The starting design is a nanobody set against a bacterial DUF4242 domain-containing protein, of which the sequence here may be a single domain. Every structure and every verdict on binding below comes from computation, with nothing measured at the bench.

Target: MPTFMIVRDIPGASAMTEEQASQTVAMSEGTLTAMRGEGKDIAQERSFVVGDNIFCVYNASSAELIHEHSKRTGIPLTSVREVAGEIQHDTSGY

Starting nanobody: QVQLVETGGGLVQPGGSLRLSCAASGFDFEEGMFGWARQVPGKGLEWVSYIFINGVTLYQDSVKGRFTISRDNAKSTVYLQMNSLKPEDTAVYYCATFYFDDEDDKWKKSWGQGTQVTVSS

Predicted structure:
């Protein structure tokens, strides 16, 4: 299943309280759960809040599902790009 | 095209209240995220508050407990209720939206023209 890198430009993103973040996360995952109940292949893998941006990694069968999730939640996105691969270092000796 | 029109600015004494309104048109209002930003004299543009489609609100720390953002989907209007106003709240206040453009199949950002709020004794 394809992996997508999503960028969201939301000024003040790093200033969210734990409660505000939790409410947004619950709404986002509730939407993903509903989409999966409709037979759509989409899941959040992980997300990072960096300054005024949120970087999200999603697994989905198409970029169209990423855009649908954004529309249904009202959480804007700036870009959606398919991940070509993952580069991993072996740091087991650290 | 997308239009945002702010009203409700003006001159008020410290401790006073104002309610800003932002009338939106040209897109599906119910599918948009809305916010307020302000241009403080001598400083850059800074965000004030956001409201998501799910009703979650965000506030800059300096306005928490004093300002309240809300939306009325039936009137396609966003509000900012500003209470306990301080001289440092003096700014041009802009309404902003992130909306999805079905023709371009992407999110776009749009701003209003701004409304002046002046808090002075």
């Amino acid at each position: 299943m394809p992996t997508f890198m999503i960028v969201r430009d939301i000024p003040g993103a790093s200033a969210m309280t734990e409660e505000q973040a939790s409410q947004t996360v619950a709404m986002s995952e509730g939407t993903l759960t509903a989409m999966r109940g409709e037979g759509k292949d989409i899941a959040q893998e992980r997300s990072f809040v960096v300054g005024d941006n949120i970087f999200c990694v999603y697994n989905a069968s198409s970029a169209e599902l990423i855009h649908e999730h954004s529309k249904r939640t009202g959480i804007p996105l700036t870009s959606v790009r398919e991940v070509a691969g993952e580069i991993q270092h072996d740091t087991s000796g650290y | 095209q997308v239009q945002l029109v702010e009203t409700g600015g003006g001159l008020v004494q410290p401790g006073g209240s104002l309610r800003l309104s932002c009338a939106a048109s040209g897109f599906d209002f119910e599918e948009g995220m809305f916010g307020w930003a302000r241009q403080v004299p001598g400083k850059g543009l800074e965000w004030v508050s956001y409201i998501f489609i799910n009703g979650v609100t965000l506030y800059q720390d300096s306005v928490k407990g004093r300002f309240t953002i809300s939306r009325d989907n039936a009137k396609s209007t966003v509000y900012l209720q500003m209470n306990s106003l301080k001289p440092e709240d003096t700014a041009v206040y802009y309404c902003a939206t992130f909306y999805f453009d079905d023709e371009d199949d992407k999110w776009k950002k749009s701003w209003g023209q701004g409304t002046q709020v002046t808090v002075s004794s």

Residues are numbered sequentially along each chain, without an antibody numbering scheme.

The nanobody's CDR2 lies along a target helix carrying Gln20, Gln23 and Met27, and reaches the loop residues Pro11, Met16, Gly74 and Ile75. Its framework Trp47 rests against target Pro11 and Gly12, while Met33 of CDR1 and Phe98 of CDR3 meet target Pro76. Also in CDR3, Phe100 leans on target Lys71, Asp102 forms a salt bridge with that lysine, and Trp107 hydrogen-bonds to Ser70 while covering Gly74, Pro76 and Leu77.

Each round makes substitutions in the parent, the best design so far, and is compared with it.

## Round 1: Glu31Gln/Phe100Gln

With Glu31Gln in CDR1 and Phe100Gln in CDR3, predicted binding is essentially unchanged. Binder residue 31 only grazes the target around Lys71, before and after. Gln100 lies against Lys71 as the phenylalanine did, which suggests that a ring is not essential for this contact. The starting design remains the parent.

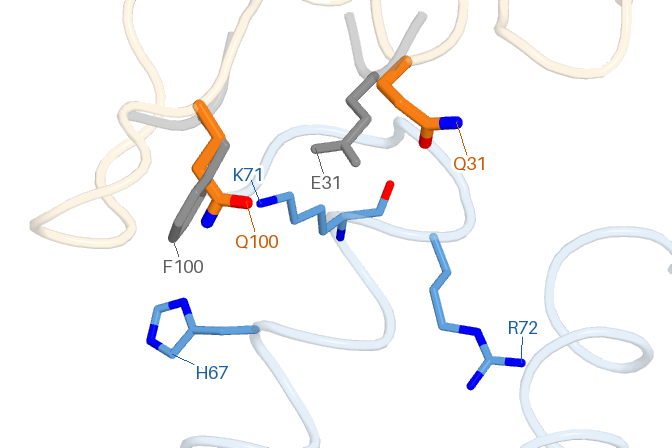
Phe100Gln and Glu31Gln near target His67, Lys71 and Arg72, with old side chains gray, new ones orange and target residues blue. Each close-up shows one of several predicted models, with close polar atoms joined by dashes; the text follows the consensus of the predictions, so the two can differ.

## Round 2: Asn54Phe

Asn54Phe, in CDR2, is predicted to improve binding. The asparagine rested on target Met27, whereas the phenylalanine also reaches Thr24 and Ile75, spanning the helix and a nearby loop. Methionine, isoleucine and the threonine methyl group offer a largely nonpolar surface, and covering it with a broad ring probably explains the gain. Phe54 is carried forward.

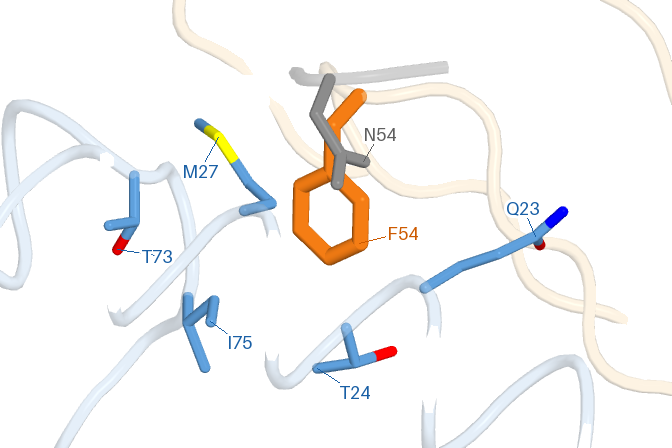
Asn54Phe beside target Gln23, Thr24, Met27, Thr73 and Ile75.

## Round 3: Val56Asp/Phe100Ile/Asp102Asn

The modelled interface deteriorates with Val56Asp/Phe100Ile/Asp102Asn. In CDR2, Val56 sat against target Gln20 and Gln23, but the aspartate merely brushes Met27. Ile100 still meets target Lys71, while the neutral Asn102 gives up the salt bridge to it.

Elsewhere, binder Lys109 pairs with target Asp9, but Phe54 slips off Thr24 and Ile75, and Ile53 leaves Thr73. Either the lost packing or the lost charge pair could be responsible. The parent stays.

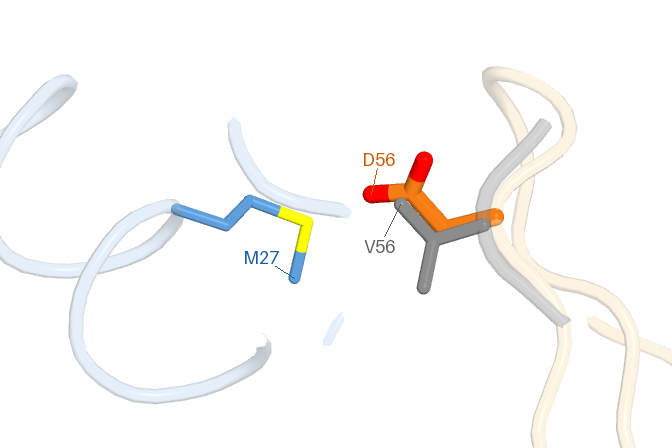
Val56Asp near target Met27, with the old binder laid onto the new pose.

## Round 4: Phe100Tyr

Phe100Tyr makes predicted binding stronger and joins the parent. Both rings lie against target Lys71, whose long side chain is a natural partner for an aromatic face. The added hydroxyl may suit this polar stretch of helix, though no new contact appears to account for the improvement.

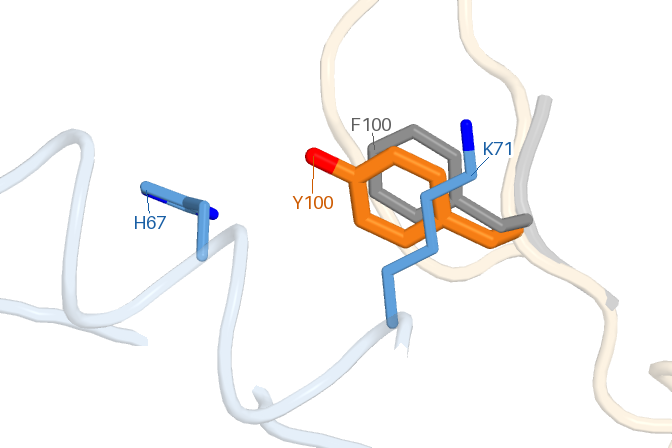
Phe100Tyr next to target His67 and Lys71.

## Round 5: Phe52Trp/Tyr100Thr/Asp102Ser

Together, Phe52Trp/Tyr100Thr/Asp102Ser are predicted to impair binding. The larger Trp52 in CDR2 keeps target Ile10 and adds Ile75, but its neighbours lose ground: Ile53 comes away from Thr73 and Gly74, and Phe54 from Thr24.

In CDR3, the short Thr100 and Ser102 hardly reach target Lys71. Binder Asp105 takes over the salt bridge and Trp107 settles against Ser70, apparently without making up the difference. Crowding in CDR2 and thinner cover of Lys71 are both plausible causes, and none of the substitutions is kept.

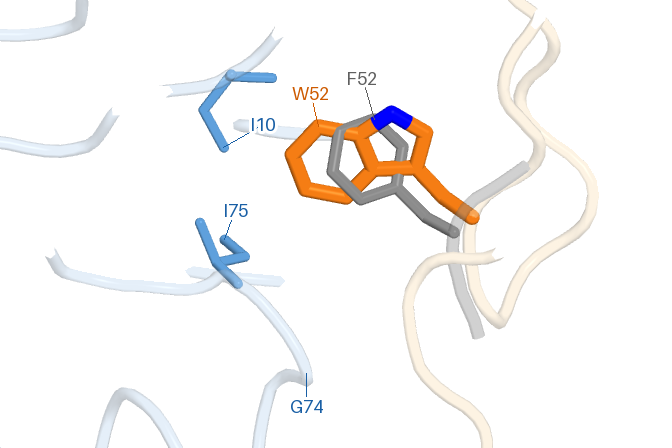
Phe52Trp among target Ile10, Gly74 and Ile75.

## Round 6: Glu31Lys/Phe52Leu/Ile53Ala

The modelled interface improves with Glu31Lys/Phe52Leu/Ile53Ala. Where Glu31 skimmed target Lys71, Lys31 hydrogen-bonds to the backbone of Arg72, its amine being a good donor for a carbonyl oxygen. The smaller Leu52 and Ala53 loosen their own contacts, with target Ile10 and with Thr73 and Gly74 respectively.

Meanwhile, binder Met33 reaches Ile10 and the backbone of Phe54 gains a hydrogen bond to Gln23. Less bulk may let CDR2 seat better, but the credit cannot be divided. All three substitutions go forward.

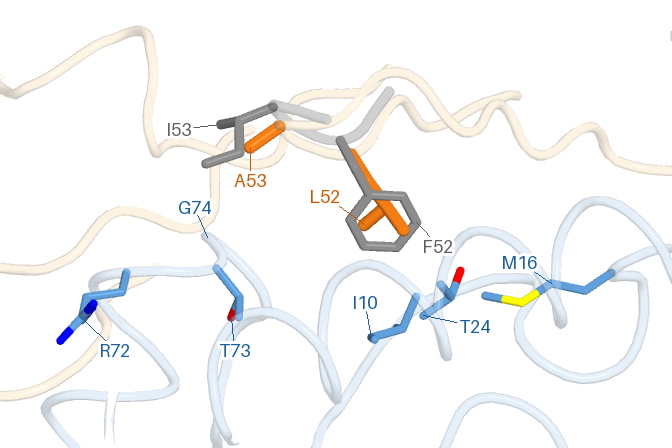
Ile53Ala and Phe52Leu with target Ile10, Met16, Thr24, Arg72, Thr73 and Gly74.

## Round 7: Thr57Ala

Predicted binding is stronger with Thr57Ala, which becomes part of the parent. This CDR2 residue hydrogen-bonds to target Gln20 through its backbone, so the bond survives trimming of the side chain. That explains why alanine is tolerated, but the contacts do not show why it is favored.

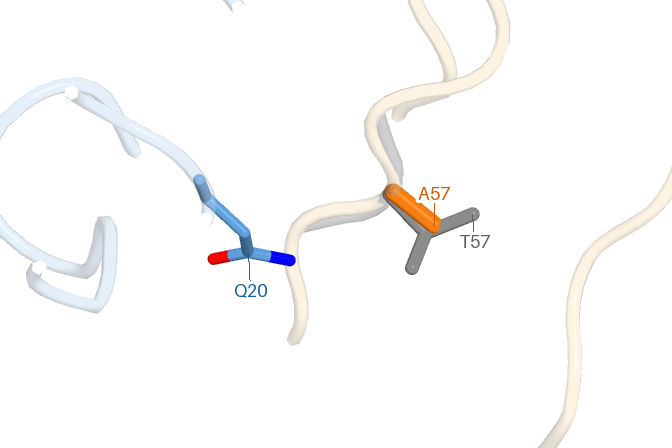
Thr57Ala beside target Gln20.

## Round 8: Leu52Pro

Leu52Pro is predicted to impair binding severely. Leu52 had only glancing contact with target Ile10, Met16 and Thr24, yet with proline the nanobody can no longer be placed reliably. Proline removes a backbone hydrogen-bond donor and restricts the chain's angles, so it may distort CDR2 as a whole. Leucine stays.

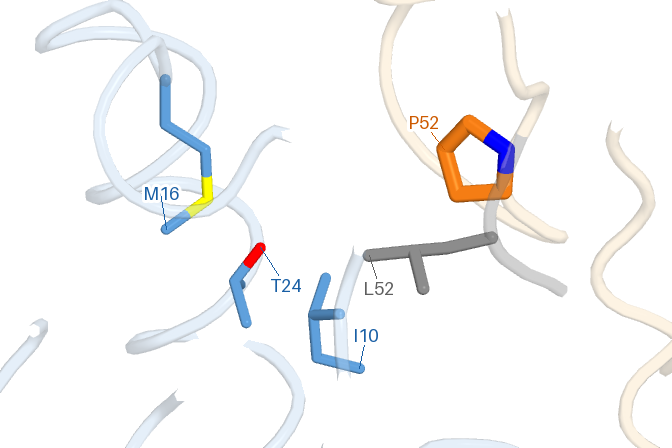
Leu52Pro near target Ile10, Met16 and Thr24.

## Round 9: Ala53Arg/Leu58Tyr/Tyr59Arg

With Ala53Arg/Leu58Tyr/Tyr59Arg, all in CDR2, the modelled interface deteriorates sharply. Arg53 bonds to the backbone of target Arg72, while binder Lys31 loses its bond there. Tyr58 keeps target Gly12 but drops Met16, which the leucine covered, and residue 59 remains peripheral.

Binder Tyr50 gains contacts with Ile10 and the Pro11 backbone, and Phe54 with Thr73, but Met33 leaves Ile10 and Trp47 leaves Gly12. The bulkier residues at 53 and 58 may force a poorer fit overall. The set is discarded.

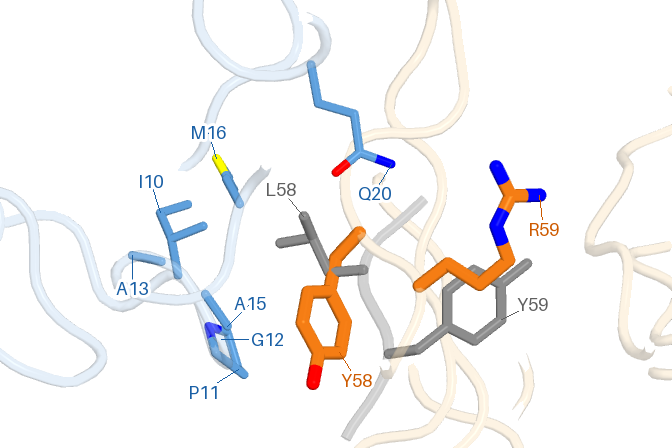
Leu58Tyr and Tyr59Arg along target Ile10 to Ala13, Ala15, Met16 and Gln20.

## Round 10: Phe54Asn

Reverting with Phe54Asn makes predicted binding weaker. The asparagine stays on target Met27 and hydrogen-bonds to Thr24 and, through its backbone, to Gln23, but it loses the ring's nonpolar contact with Thr24 and Ile75. In agreement with round 2, covering this patch seems worth more than polar bonds to it. The parent keeps Phe54.

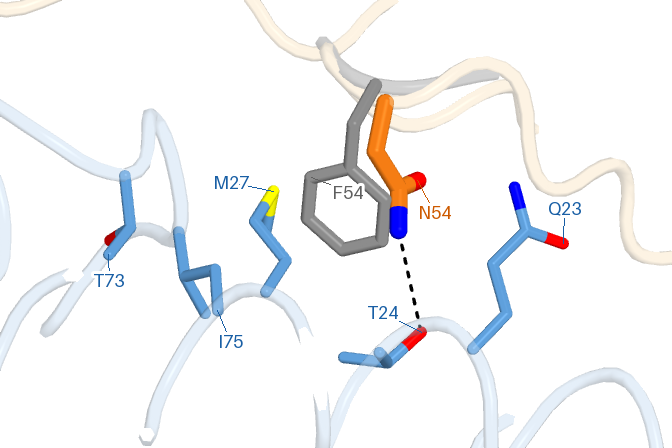
Phe54Asn with target Gln23, Thr24, Met27, Thr73 and Ile75.

## Round 11: Phe98Met/Asp105Thr

The CDR3 pair Phe98Met/Asp105Thr leaves the modelled interface about as good as before. Phe98 touched target Asp9, Pro11 and Pro76, of which methionine retains only Pro76. Residue 105 stays at the fringe of target His67, and binder Tyr100 gains a hydrogen bond to that histidine. The changes may offset each other, or each may matter little. Neither substitution is adopted.

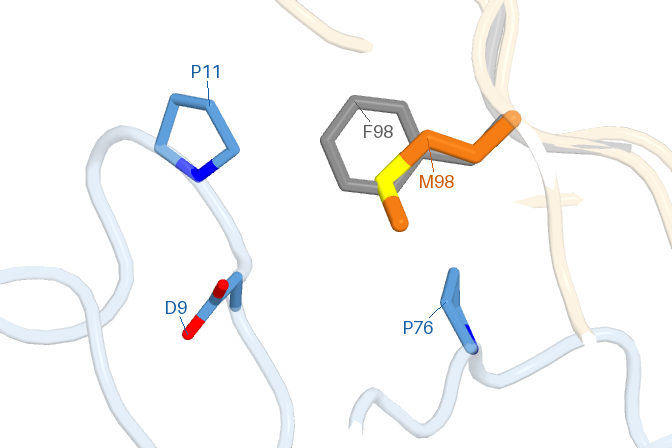
Phe98Met near target Asp9, Pro11 and Pro76.

## Round 12: Lys31Arg/Ala53Asp/Leu58Asp

Predicted binding is far weaker with Lys31Arg/Ala53Asp/Leu58Asp, and no dependable binding position emerges. In the parent, Lys31 bonds to the target's Arg72 backbone, Ala53 sits beside Thr73 and Gly74, and Leu58 covers Gly12 and Met16. Carboxylates are costly to bury against such uncharged surfaces, which makes the aspartates likely suspects, though no single substitution can be blamed. The parent stands.

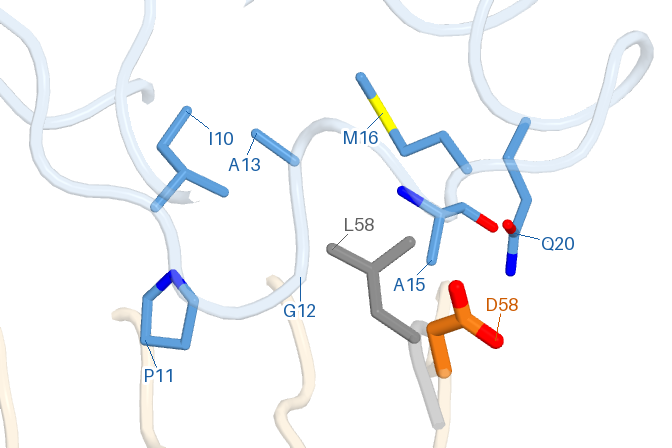
Leu58Asp by target Ile10 to Ala13, Ala15, Met16 and Gln20.

## Round 13: Met33Ala/Asp105Leu

Met33Ala/Asp105Leu is predicted to improve binding, and both substitutions are kept. In CDR1, Ala33 holds on to target Pro76 but lets go of Ile10, which binder Tyr50 now covers. Leu105, like the aspartate, only skims target His67.

Binder Ala53 also settles against Gly74, and Tyr100 hydrogen-bonds to His67. Removing the methionine may leave room for closer seating, although the loss of charge at 105 could contribute too.

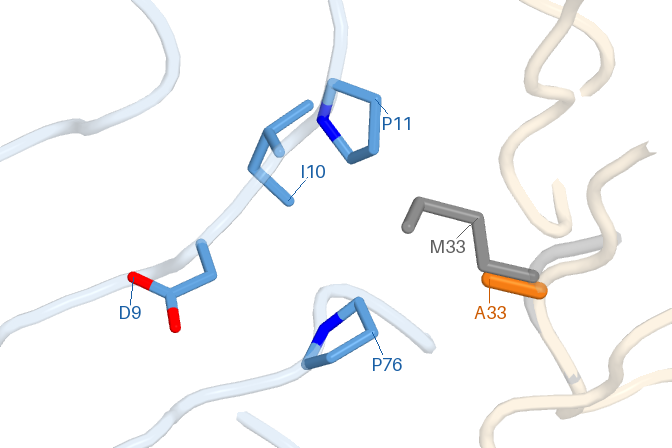
Met33Ala with target Asp9, Ile10, Pro11 and Pro76.

## Round 14: Tyr50Phe

Tyr50Phe, in CDR2, has no clear effect on predicted binding. Either ring rests on target Ile10 and Pro11, so the hydroxyl appears dispensable. The bond from binder Tyr100 to target His67 disappears with no evident penalty, hinting that it is a minor contributor. Tyr50 is retained.

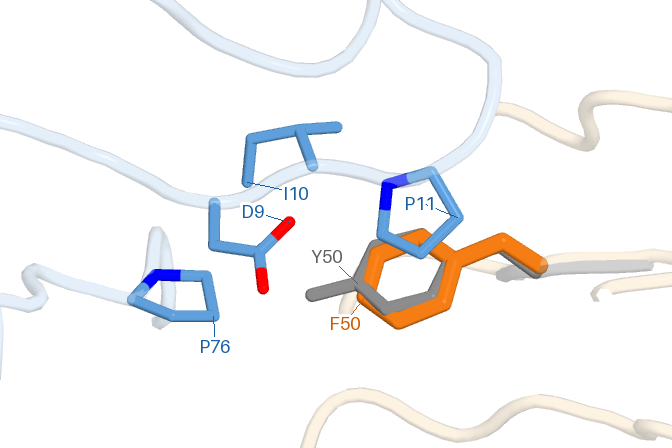
Tyr50Phe against target Asp9, Ile10, Pro11 and Pro76.

## Round 15: Ala53Pro/Phe98Ile/Leu105Gly

Ala53Pro/Phe98Ile/Leu105Gly makes the modelled interface deteriorate badly. Locally, little changes: Pro53 still meets target Gly74, residue 98 still grazes Pro76, and Gly105 loses only a faint contact with His67.

Further off, binder Trp107 trades its hydrogen bond to Ser70 for one to His67, displacing Tyr100's bond, and leaves Gly74 while leaning on Ser70. Binder Tyr50 picks up Pro76. A rigid proline and a flexible glycine could each reshape a loop, though the cause is not isolated. The parent is unchanged.

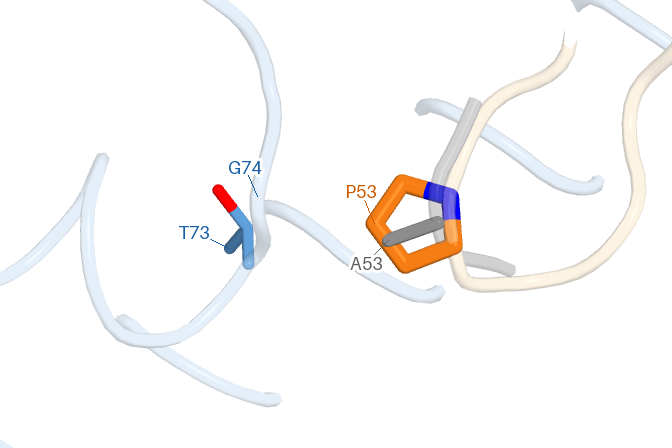
Ala53Pro beside target Thr73 and Gly74.

## Round 16: Phe54Leu

Phe54Leu weakens predicted binding and is not kept. Leucine touches target Gln23 and Met27 but misses Thr24 and Ile75. The backbone hydrogen bond to Gln23 also goes, as does binder Val56's contact with that residue. Being hydrophobic is apparently not enough here: like asparagine, leucine seems to lack the reach to bridge helix and loop.

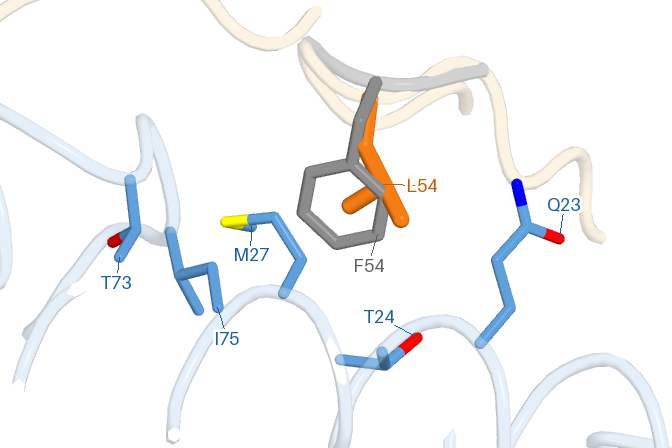
Phe54Leu among target Gln23, Thr24, Met27, Thr73 and Ile75.

## Round 17: Tyr50Ile

The modelled interface deteriorates with Tyr50Ile. The shorter, branched isoleucine keeps target Pro11 but loses Ile10. Since phenylalanine reached both and matched tyrosine, the ring is probably what counts at this position. Tyr50 stays.

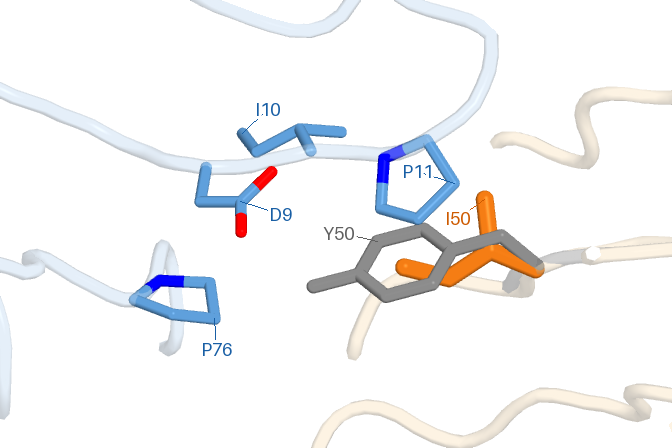
Tyr50Ile with target Asp9, Ile10, Pro11 and Pro76.

## What this target wants

The best design is the one from round 13, carrying Glu31Lys/Met33Ala/Phe52Leu/Ile53Ala/Asn54Phe/Thr57Ala/Phe100Tyr/Asp105Leu. Its interface is modelled with confidence, and its predicted binding is far stronger than that of the starting nanobody.

Final nanobody: QVQLVETGGGLVQPGGSLRLSCAASGFDFEKGAFGWARQVPGKGLEWVSYILAFGVALYQDSVKGRFTISRDNAKSTVYLQMNSLKPEDTAVYYCATFYYDDEDLKWKKSWGQGTQVTVSS

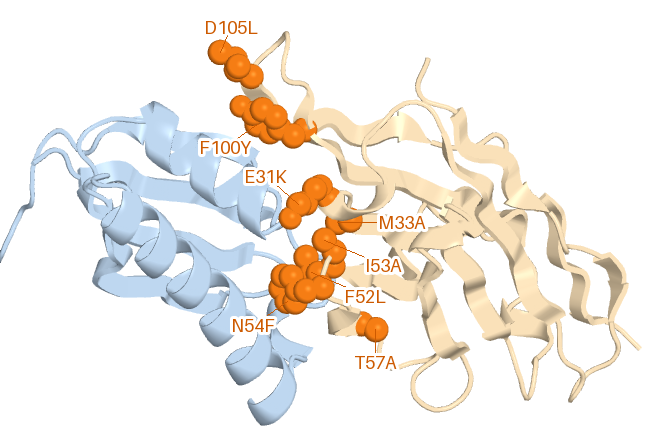
The final complex, with the target pale blue, the binder pale orange and side chains that differ from the start as orange spheres.

The predictions favor aromatic rings on the target's nonpolar patches. Binder position 54 does best with phenylalanine, spanning target Thr24, Met27 and Ile75, and position 50 takes tyrosine or phenylalanine over Ile10 and Pro11. Around them, binder Val56 meets Gln20 and Gln23, Leu58 covers Gly12 and Met16, and Trp47 rests on Pro11.

At the target's other helix, the favored arrangement has binder Tyr100 along Lys71, Asp102 pairing with that lysine's charge, and Lys31 reaching the Arg72 backbone. Binder Trp107, never substituted, bonds to Ser70 and covers Gly74 through Leu77.

Between these larger residues, the predictions lean toward less bulk: alanine at binder positions 33, 53 and 57, and leucine at 52. Only Ala57 was shown to help on its own.

The clearest things to avoid are proline at 52, a smaller side chain at 54 and isoleucine at 50. With less certainty, because they came in combinations, the predictions also disfavor aspartate at 53, 56 or 58, arginine or proline at 53, tyrosine at 58, tryptophan at 52, and giving up the charge at 102.